The starting design is a 72-residue minibinder that lays its first and third helices against the target, an SMI1/KNR4 family protein from Eubacteriales.

Target: MWNKKLQEIKKMNAIFGEEINDGATEKDIQRFLEEIGDVISEEYLHPYINVLKRVNGLEFNGFILYGIDSTLLNNEPKQPINGFIDNNRVWHENEWQRKYIFFGDSNTSWYTYDLLTNKYYELDKPSGEIVDEFDNIDLLVDKLFGDALQ

Starting binder: ERIRFFKRHFRRLYEKADENKDVLDPEIYEEFEEAKERFEEAIDSGADEKELRKILKEFQRVFRFILFRFRR

This is the structural model for those sequences.
């Protein structure tokens, strides 16, 4: 699904001498779940964890997929990570945004999961208007990567 | 063709800032105008894809929090 787009991003980064991050290790994931466990139910994070196992955060062309915060990692990532915990803390400073889990953002959009509707949404920055909706995280990530490559 | 790709993304960012200029701090909007001038000067001087990408990434990083941080 988004695996082809990830490989395209990897190839483009290589042209400029840059690498993409490896998937998160089991140990990194365990620390992440321990840190987050009281704030977000693990049930809602399982789909995201599967994404993290493939690529632990990504930034390409101003489009950002969050990863496990670097303070929780044993090893230095190949590309600096925009941390999931840190970025959700920032976005949750606004009250209306607290119903969402944020998985990534760009200069024009947020890529989210709505805890009340149980749907994934692309939201317009700054209005919060729904730009697109998705049934699963793989479709959300595919859209994020697609927008980054266009 | 990579230069065209970078120009398109720069234009999208500038258009987003222009759409919201009534709510942006004037000093922040001035930073966008300066970034636009810098990008256009780089094109006019024949900057390569690496330089244009670098300028675009800097602009994207600065813009990332502007509408959120300075609007509240």
């Amino acid at each position: 699904m988004w695996n082809k787009k990830l490989q395209e991003i990897k190839k483009m980064n290589a042209i400029f001498g840059e690498e993409i991050n490896d998937g998160a290790t089991e140990k990194d994931i365990q620390r992440f779940l321990e840190e987050i466990g009281d704030v977000i139910s693990e049930e809602y994070l399982h789909p995201y964890i599967n994404v993290l196992k493939r690529v632990n955060g990504l930034e390409f062309n101003g489009f950002i997929l969050y990863g496990i915060d670097s303070t929780l990692l044993n090893n230095e990532p190949k590309q600096p990570i925009n941390g999931f915990i840190d970025n959700n803390r920032v976005w949750h400073e606004n009250e209306w945004q607290r119903k969402y889990i944020f998985f990534g953002d760009s200069n024009t959009s947020w890529y989210t999961y709505d805890l009340l509707t149980n749907k994934y949404y692309e939201l317009d920055k700054p209005s919060g208007e729904i730009v697109d909706e998705f049934d699963n995280i793989d479709l959300l990530v595919d859209k994020l990567f697609g927008d980054a490559l266009q | 063709e990579r230069i065209r790709f970078f120009k398109r993304h720069f234009r999208r960012l500038y258009e987003k800032a222009d759409e919201n200029k009534d709510v942006l701090d004037p000093e922040i909007y001035e930073e966008f105008e300066e970034a636009k001038e810098r990008f256009e000067e780089a094109i006019d001087s024949g900057a390569d894809e690496k330089e244009l990408r670098k300028i675009l990434k800097e602009f994207q990083r600065v813009f990332r929090f502007i509408l959120f941080r300075f609007r509240r």

Helix 1 runs past the target's I15, F16, N61 and D124, while helix 3 stretches from target E18 across N107 to W91. Every structure and binding effect described here is inferred by computation, not observed.

Q: Binder R53 rests on target F16 and forms a salt bridge with E18. What does R53->H do?

A: Predicted binding is reduced, and the model cannot place the binder reliably. Histidine, shorter and mostly neutral, probably cannot keep the salt bridge.

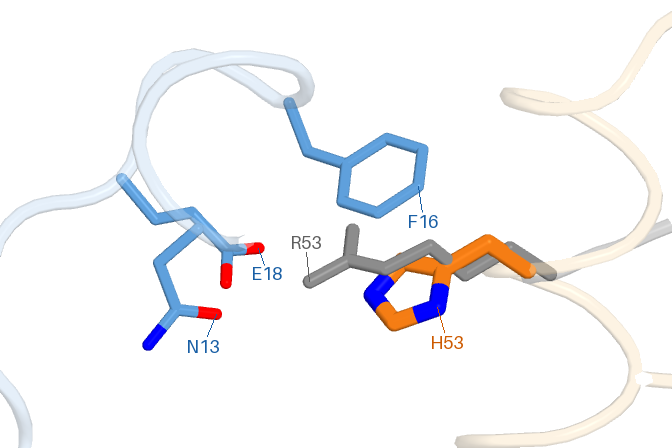
R53->H near target F16 and E18, with the old side chain gray, the new one orange and target residues blue. These views use one predicted model apiece and draw its polar contacts as dashes; the discussion ignores those that don't recur across predictions.

Q: Binder R64 lies against target I64, hydrogen-bonds to N82, N87 and K125, and pairs with D105, though K125's like charge is close. What about R64->D?

A: Computed binding goes down sharply, with no dependable pose. Aspartate likely falls short of these partners and repels target D105.

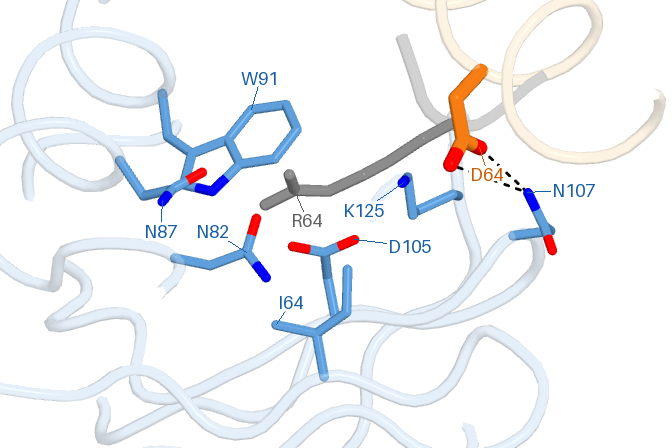
R64->D among target I64, N82, N87 and D105.

Q: Binder K16 touches target T108, pairs with D124 and hydrogen-bonds to the K125 backbone. How does K16->H fare?

A: Predicted binding is essentially unchanged. Histidine keeps the packing and backbone bond without the salt bridge, which therefore seems dispensable. The starting design remains the current lead.

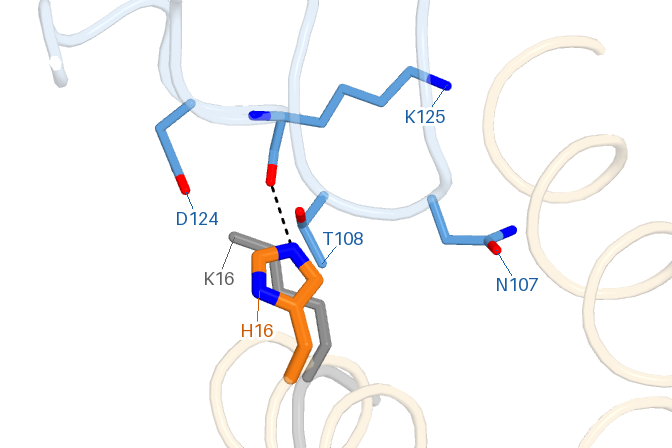
K16->H beside target T108, D124 and K125.

Q: Binder N20 only grazes target P126. What follows from N20->H?

A: The variant is much less likely to bind, by the model, and its placement is uncertain. So faint a contact does not explain the loss.

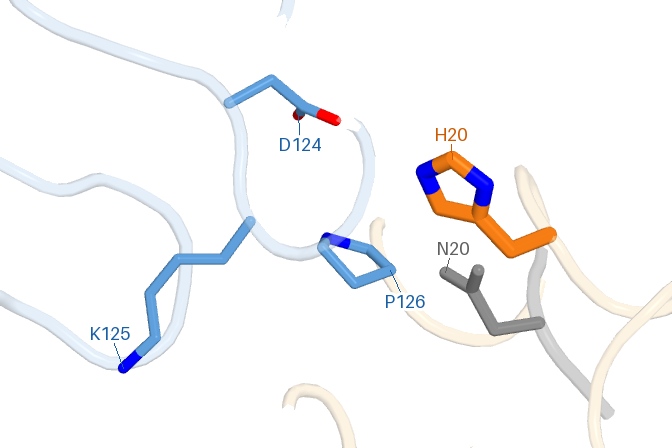
N20->H near target K125 and P126.

Q: Binder F65 leans on target V90 and W91. What happens with F65->V?

A: This is a far poorer predicted binder, without a settled pose. Valine may be too small to cover that greasy patch, and it also favors helices less.

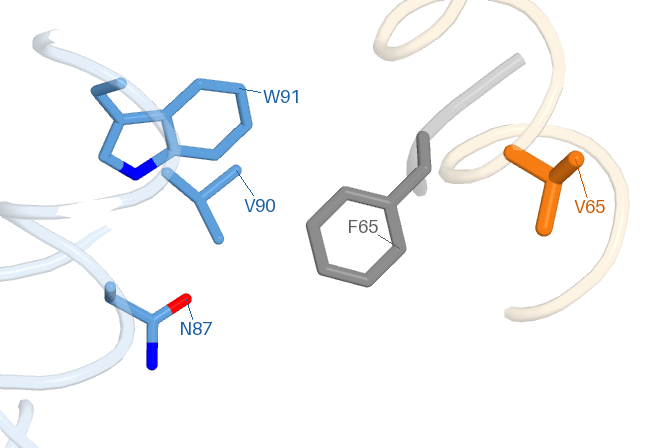
F65->V facing target V90 and W91.

Q: Binder F63 sits against target N107. What comes of F63->Q?

A: Computed binding goes down. Glutamine still touches N107 and adds a hydrogen bond to it, but apparently that cannot replace the ring's broad surface.

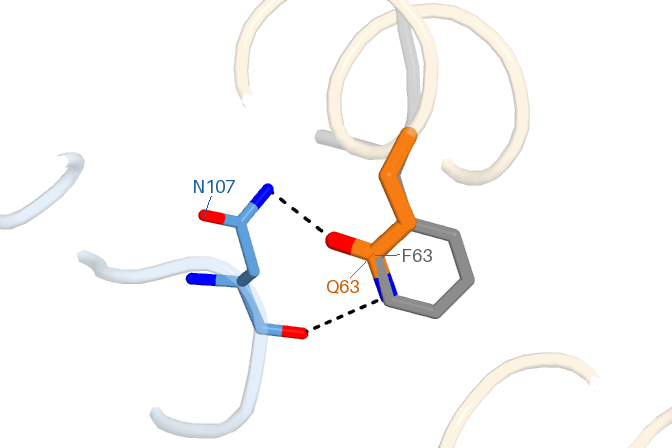
F63->Q next to target N107.

Q: Take K16->E + N20->L + R64->A. The old residues meet target D124 and T108, the edge of P126, and the site around D105, respectively. What results?

A: Predicted binding is greatly reduced, and no reliable pose emerges. Glutamate could repel D124 and alanine cannot make arginine's side-chain bonds, but this step cannot divide the blame.

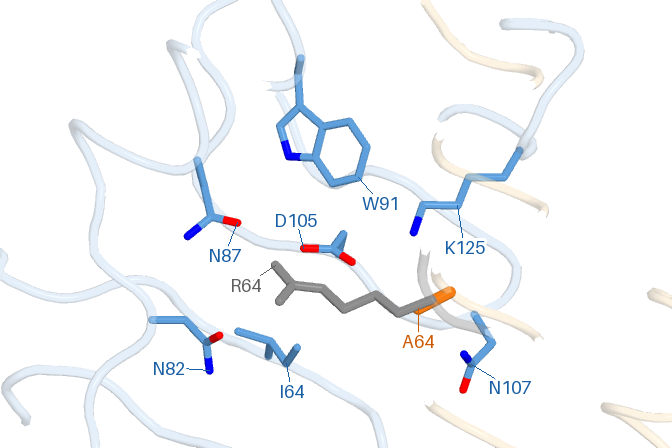
R64->A near target N82, N87 and D105, with the variant overlaid on the earlier pose.

Q: And R64->A alone, at the arginine that reaches target N82, N87 and D105?

A: Computed binding again falls steeply, leaving the pose uncertain. Alanine brings no repelling charge, so losing arginine's interactions seems damaging enough.

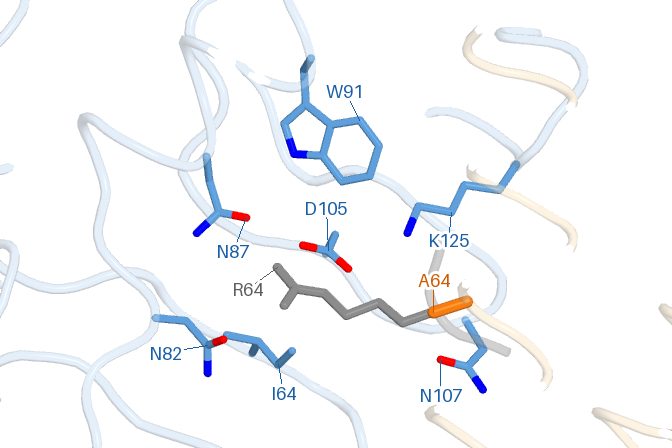
R64->A amid target I64, N82, N87 and D105.

Q: Binder L13 touches target N107, D18 has no lasting contact, and L67 brushes target P126. What does L13->V + D18->N + L67->Q do?

A: It gives a better predicted binder, which becomes the current lead. V13 still meets N107, and N18 remains uninvolved. Q67 lies against target W91 and W110 and hydrogen-bonds to Q97, while binder R12 gains packing on target Q150. Glutamine's ability to both pack and bond may help, though no mutation is isolated.

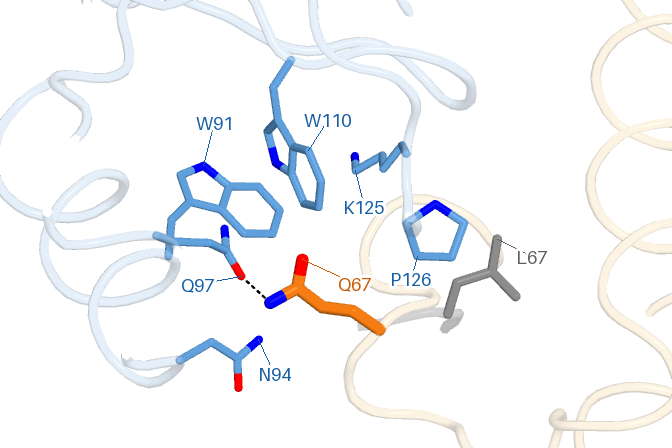
L67->Q near target W91, Q97, W110 and P126.

Q: In the current lead, binder F68 covers target V90 and W91. How does F68->K turn out?

A: Predicted binding is improved, and the mutation is kept. Lysine still packs on both and adds a hydrogen bond to target N87, plausibly because a greasy stem with a charged tip suits this patch's polar rim. Binder Q67 now bonds to target N107, while binder F5, H9 and Q60 lose some packing.

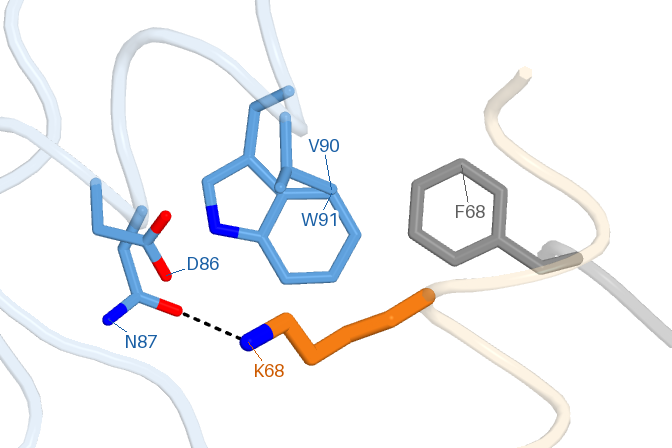
F68->K by target N87, V90 and W91, with the old binder overlaid on the new pose.

Q: Binder R2 lies across target I15 and F16. What about R2->Y?

A: By the model, this variant is less likely to bind. Tyrosine touches target M12 and I15 but leaves F16, which arginine's flexible chain may reach more easily.

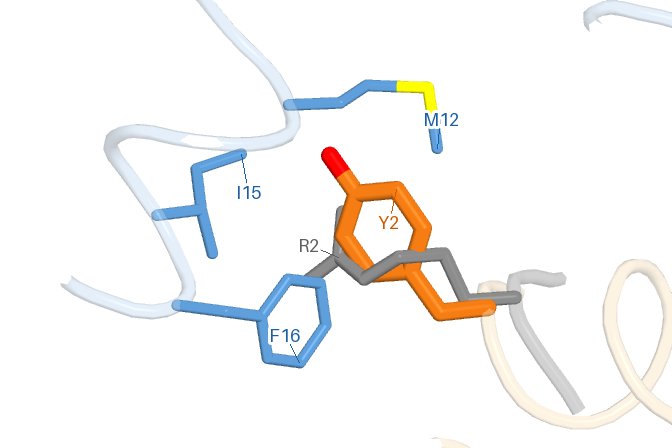
R2->Y beside target M12, I15 and F16.

Q: Binder R12 hydrogen-bonds to the target's Q150 backbone, L56 skims target N61, and R72 has no regular partner. What follows from R12->E + L56->K + R72->Y?

A: Computed binding drops a long way, and the model finds no trustworthy pose. Glutamate near the target's acidic C-terminal end may be unfavorable, but any of these mutations could be responsible.

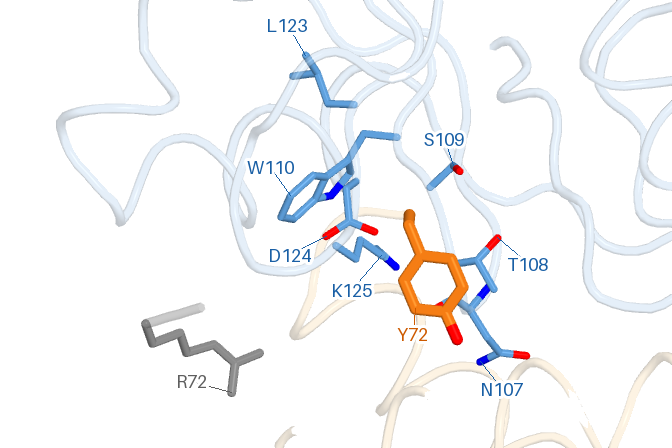
R72->Y with target W110, D124 and K125, the variant overlaid on the earlier pose.

Q: Back at binder K16, which meets target T108, D124 and K125, what does K16->R do?

A: Predicted binding is reduced. Arginine keeps those contacts and adds a bond to the T108 backbone, but binder F5 loses target M12 and binder R12 loses its bond to Q150. The larger tip may nudge helix 1 out of place.

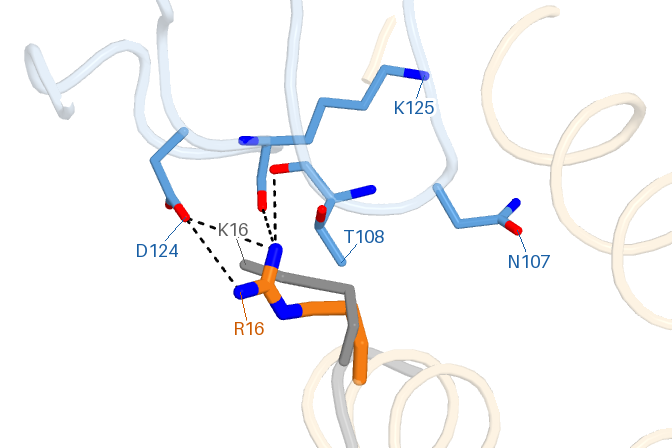
K16->R beside target T108, D124 and K125.

Q: Binder V13 touches target N107, K57 pairs with target E18, and R71 makes a backbone hydrogen bond with target N94. How does V13->I + K57->Q + R71->K fare?

A: The result is a much poorer predicted binder. I13 keeps its contact and binder Q60 gains a bond to target N61, but Q57 loses E18 and K71 hardly reaches N94. Those losses are plausible causes, neither tested alone.

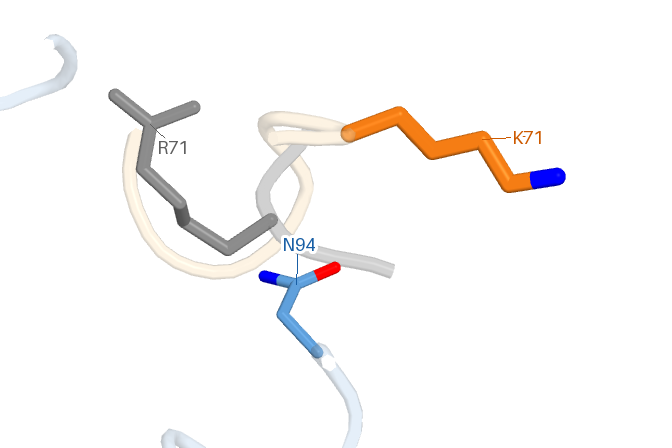
R71->K near target N94, with the old binder overlaid on the new pose.

Q: Binder H9 packs against target N61 and Q150 and hydrogen-bonds to both. What happens with H9->S?

A: Computed binding goes up, making this the current lead. Serine keeps only the N61 bond. Binder F5 regains target F60, and binder R12 trades its Q150 bond for packing on target F63 and T108. A smaller side chain may let its neighbors settle in.

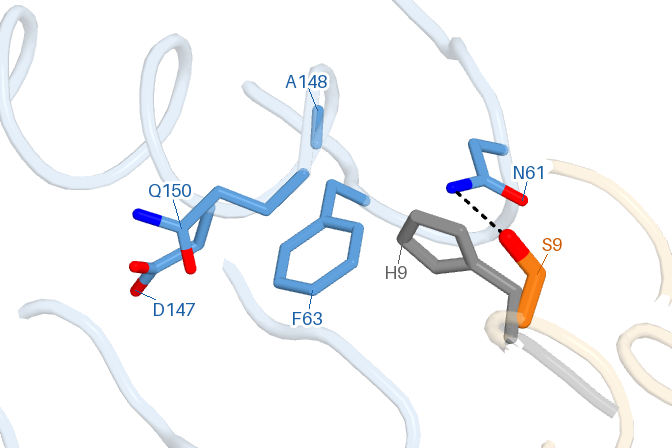
H9->S near target N61, F63 and Q150.

Q: Binder S9 bonds to target N61, E49 touches target F16, and R69 has no stable contact. What comes of S9->G + E49->D + R69->K?

A: Predicted binding is about the same, so the current lead stays. G9 scarcely touches N61, D49 keeps F16, and K69 remains free. Binder R12 and R53 gain bonds to target Q150 and N13, while binder R2 and F6 lose some packing. These shifts may cancel.

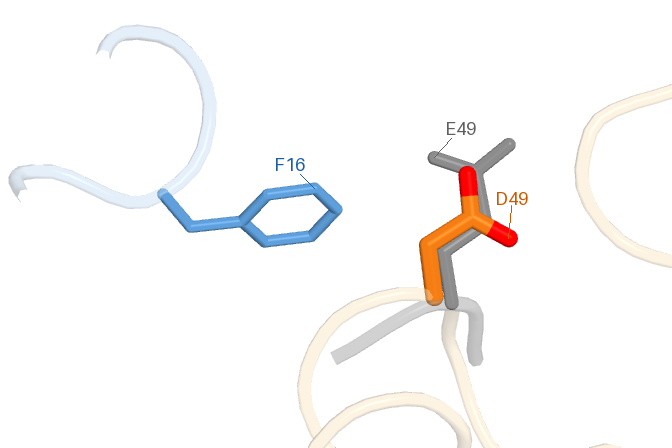
E49->D against target F16.

Q: Binder N20 now rests on target P126, R53 meets target F16 and E18, and F65 no longer makes steady contact. What does N20->I + R53->K + F65->P do?

A: The model finds it less likely to bind. I20 and K53 keep their contacts, and P65 meets target N107 and K125. However, binder K57 loses its salt bridge, R12 and Q67 each lose a contact, and binder E19 approaches the like-charged target D124. Proline may distort helix 3, though its effect is not isolated.

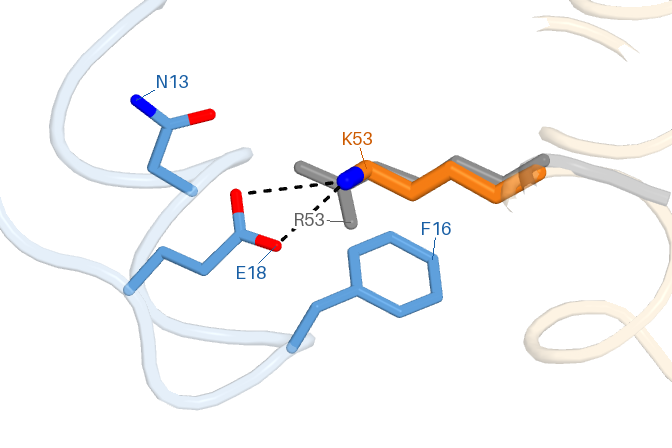
R53->K near target F16 and E18.

The best design overall carries H9->S + L13->V + D18->N + L67->Q + F68->K. It is a far better predicted binder than the start, with a confidently modelled interface.

Final binder: ERIRFFKRSFRRVYEKANENKDVLDPEIYEEFEEAKERFEEAIDSGADEKELRKILKEFQRVFRFIQKRFRR

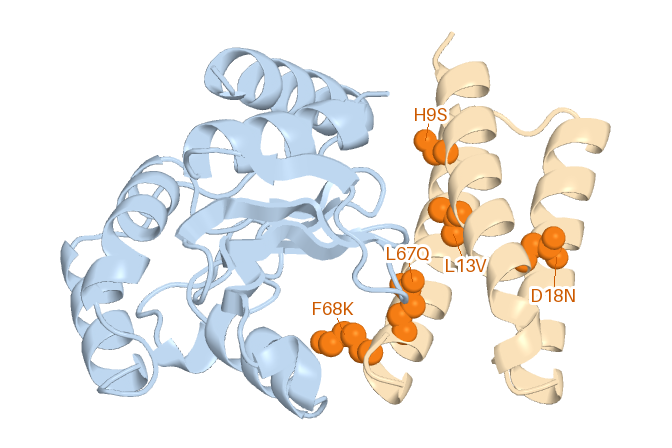
The final complex, with the target pale blue, the binder pale orange and the changed side chains as orange spheres.

What, then, does this target want? The predictions favor long, positively charged binder side chains: R64 at target N82, N87 and D105, R53 and K57 at target E18, and K68 spanning target V90 and W91 to reach D86 and N87. Binder R2, F5 and F6 cover the greasy area around target I15, F16 and F60. Target N107 is met by the binder's aromatic F63, nonpolar V13 and hydrogen-bonding Q60 and Q67. Position 9 appears to suit a small residue, and position 16 lysine or, as tested early on, histidine.

The predictions argue against shortening or reversing the charge of binder R64, and against histidine at 20 or 53, tyrosine at 2, arginine at 16, glutamine at 63 and valine at 65. An added hydrogen bond does not guarantee better predicted binding, so judge each mutation by what happens across the whole interface.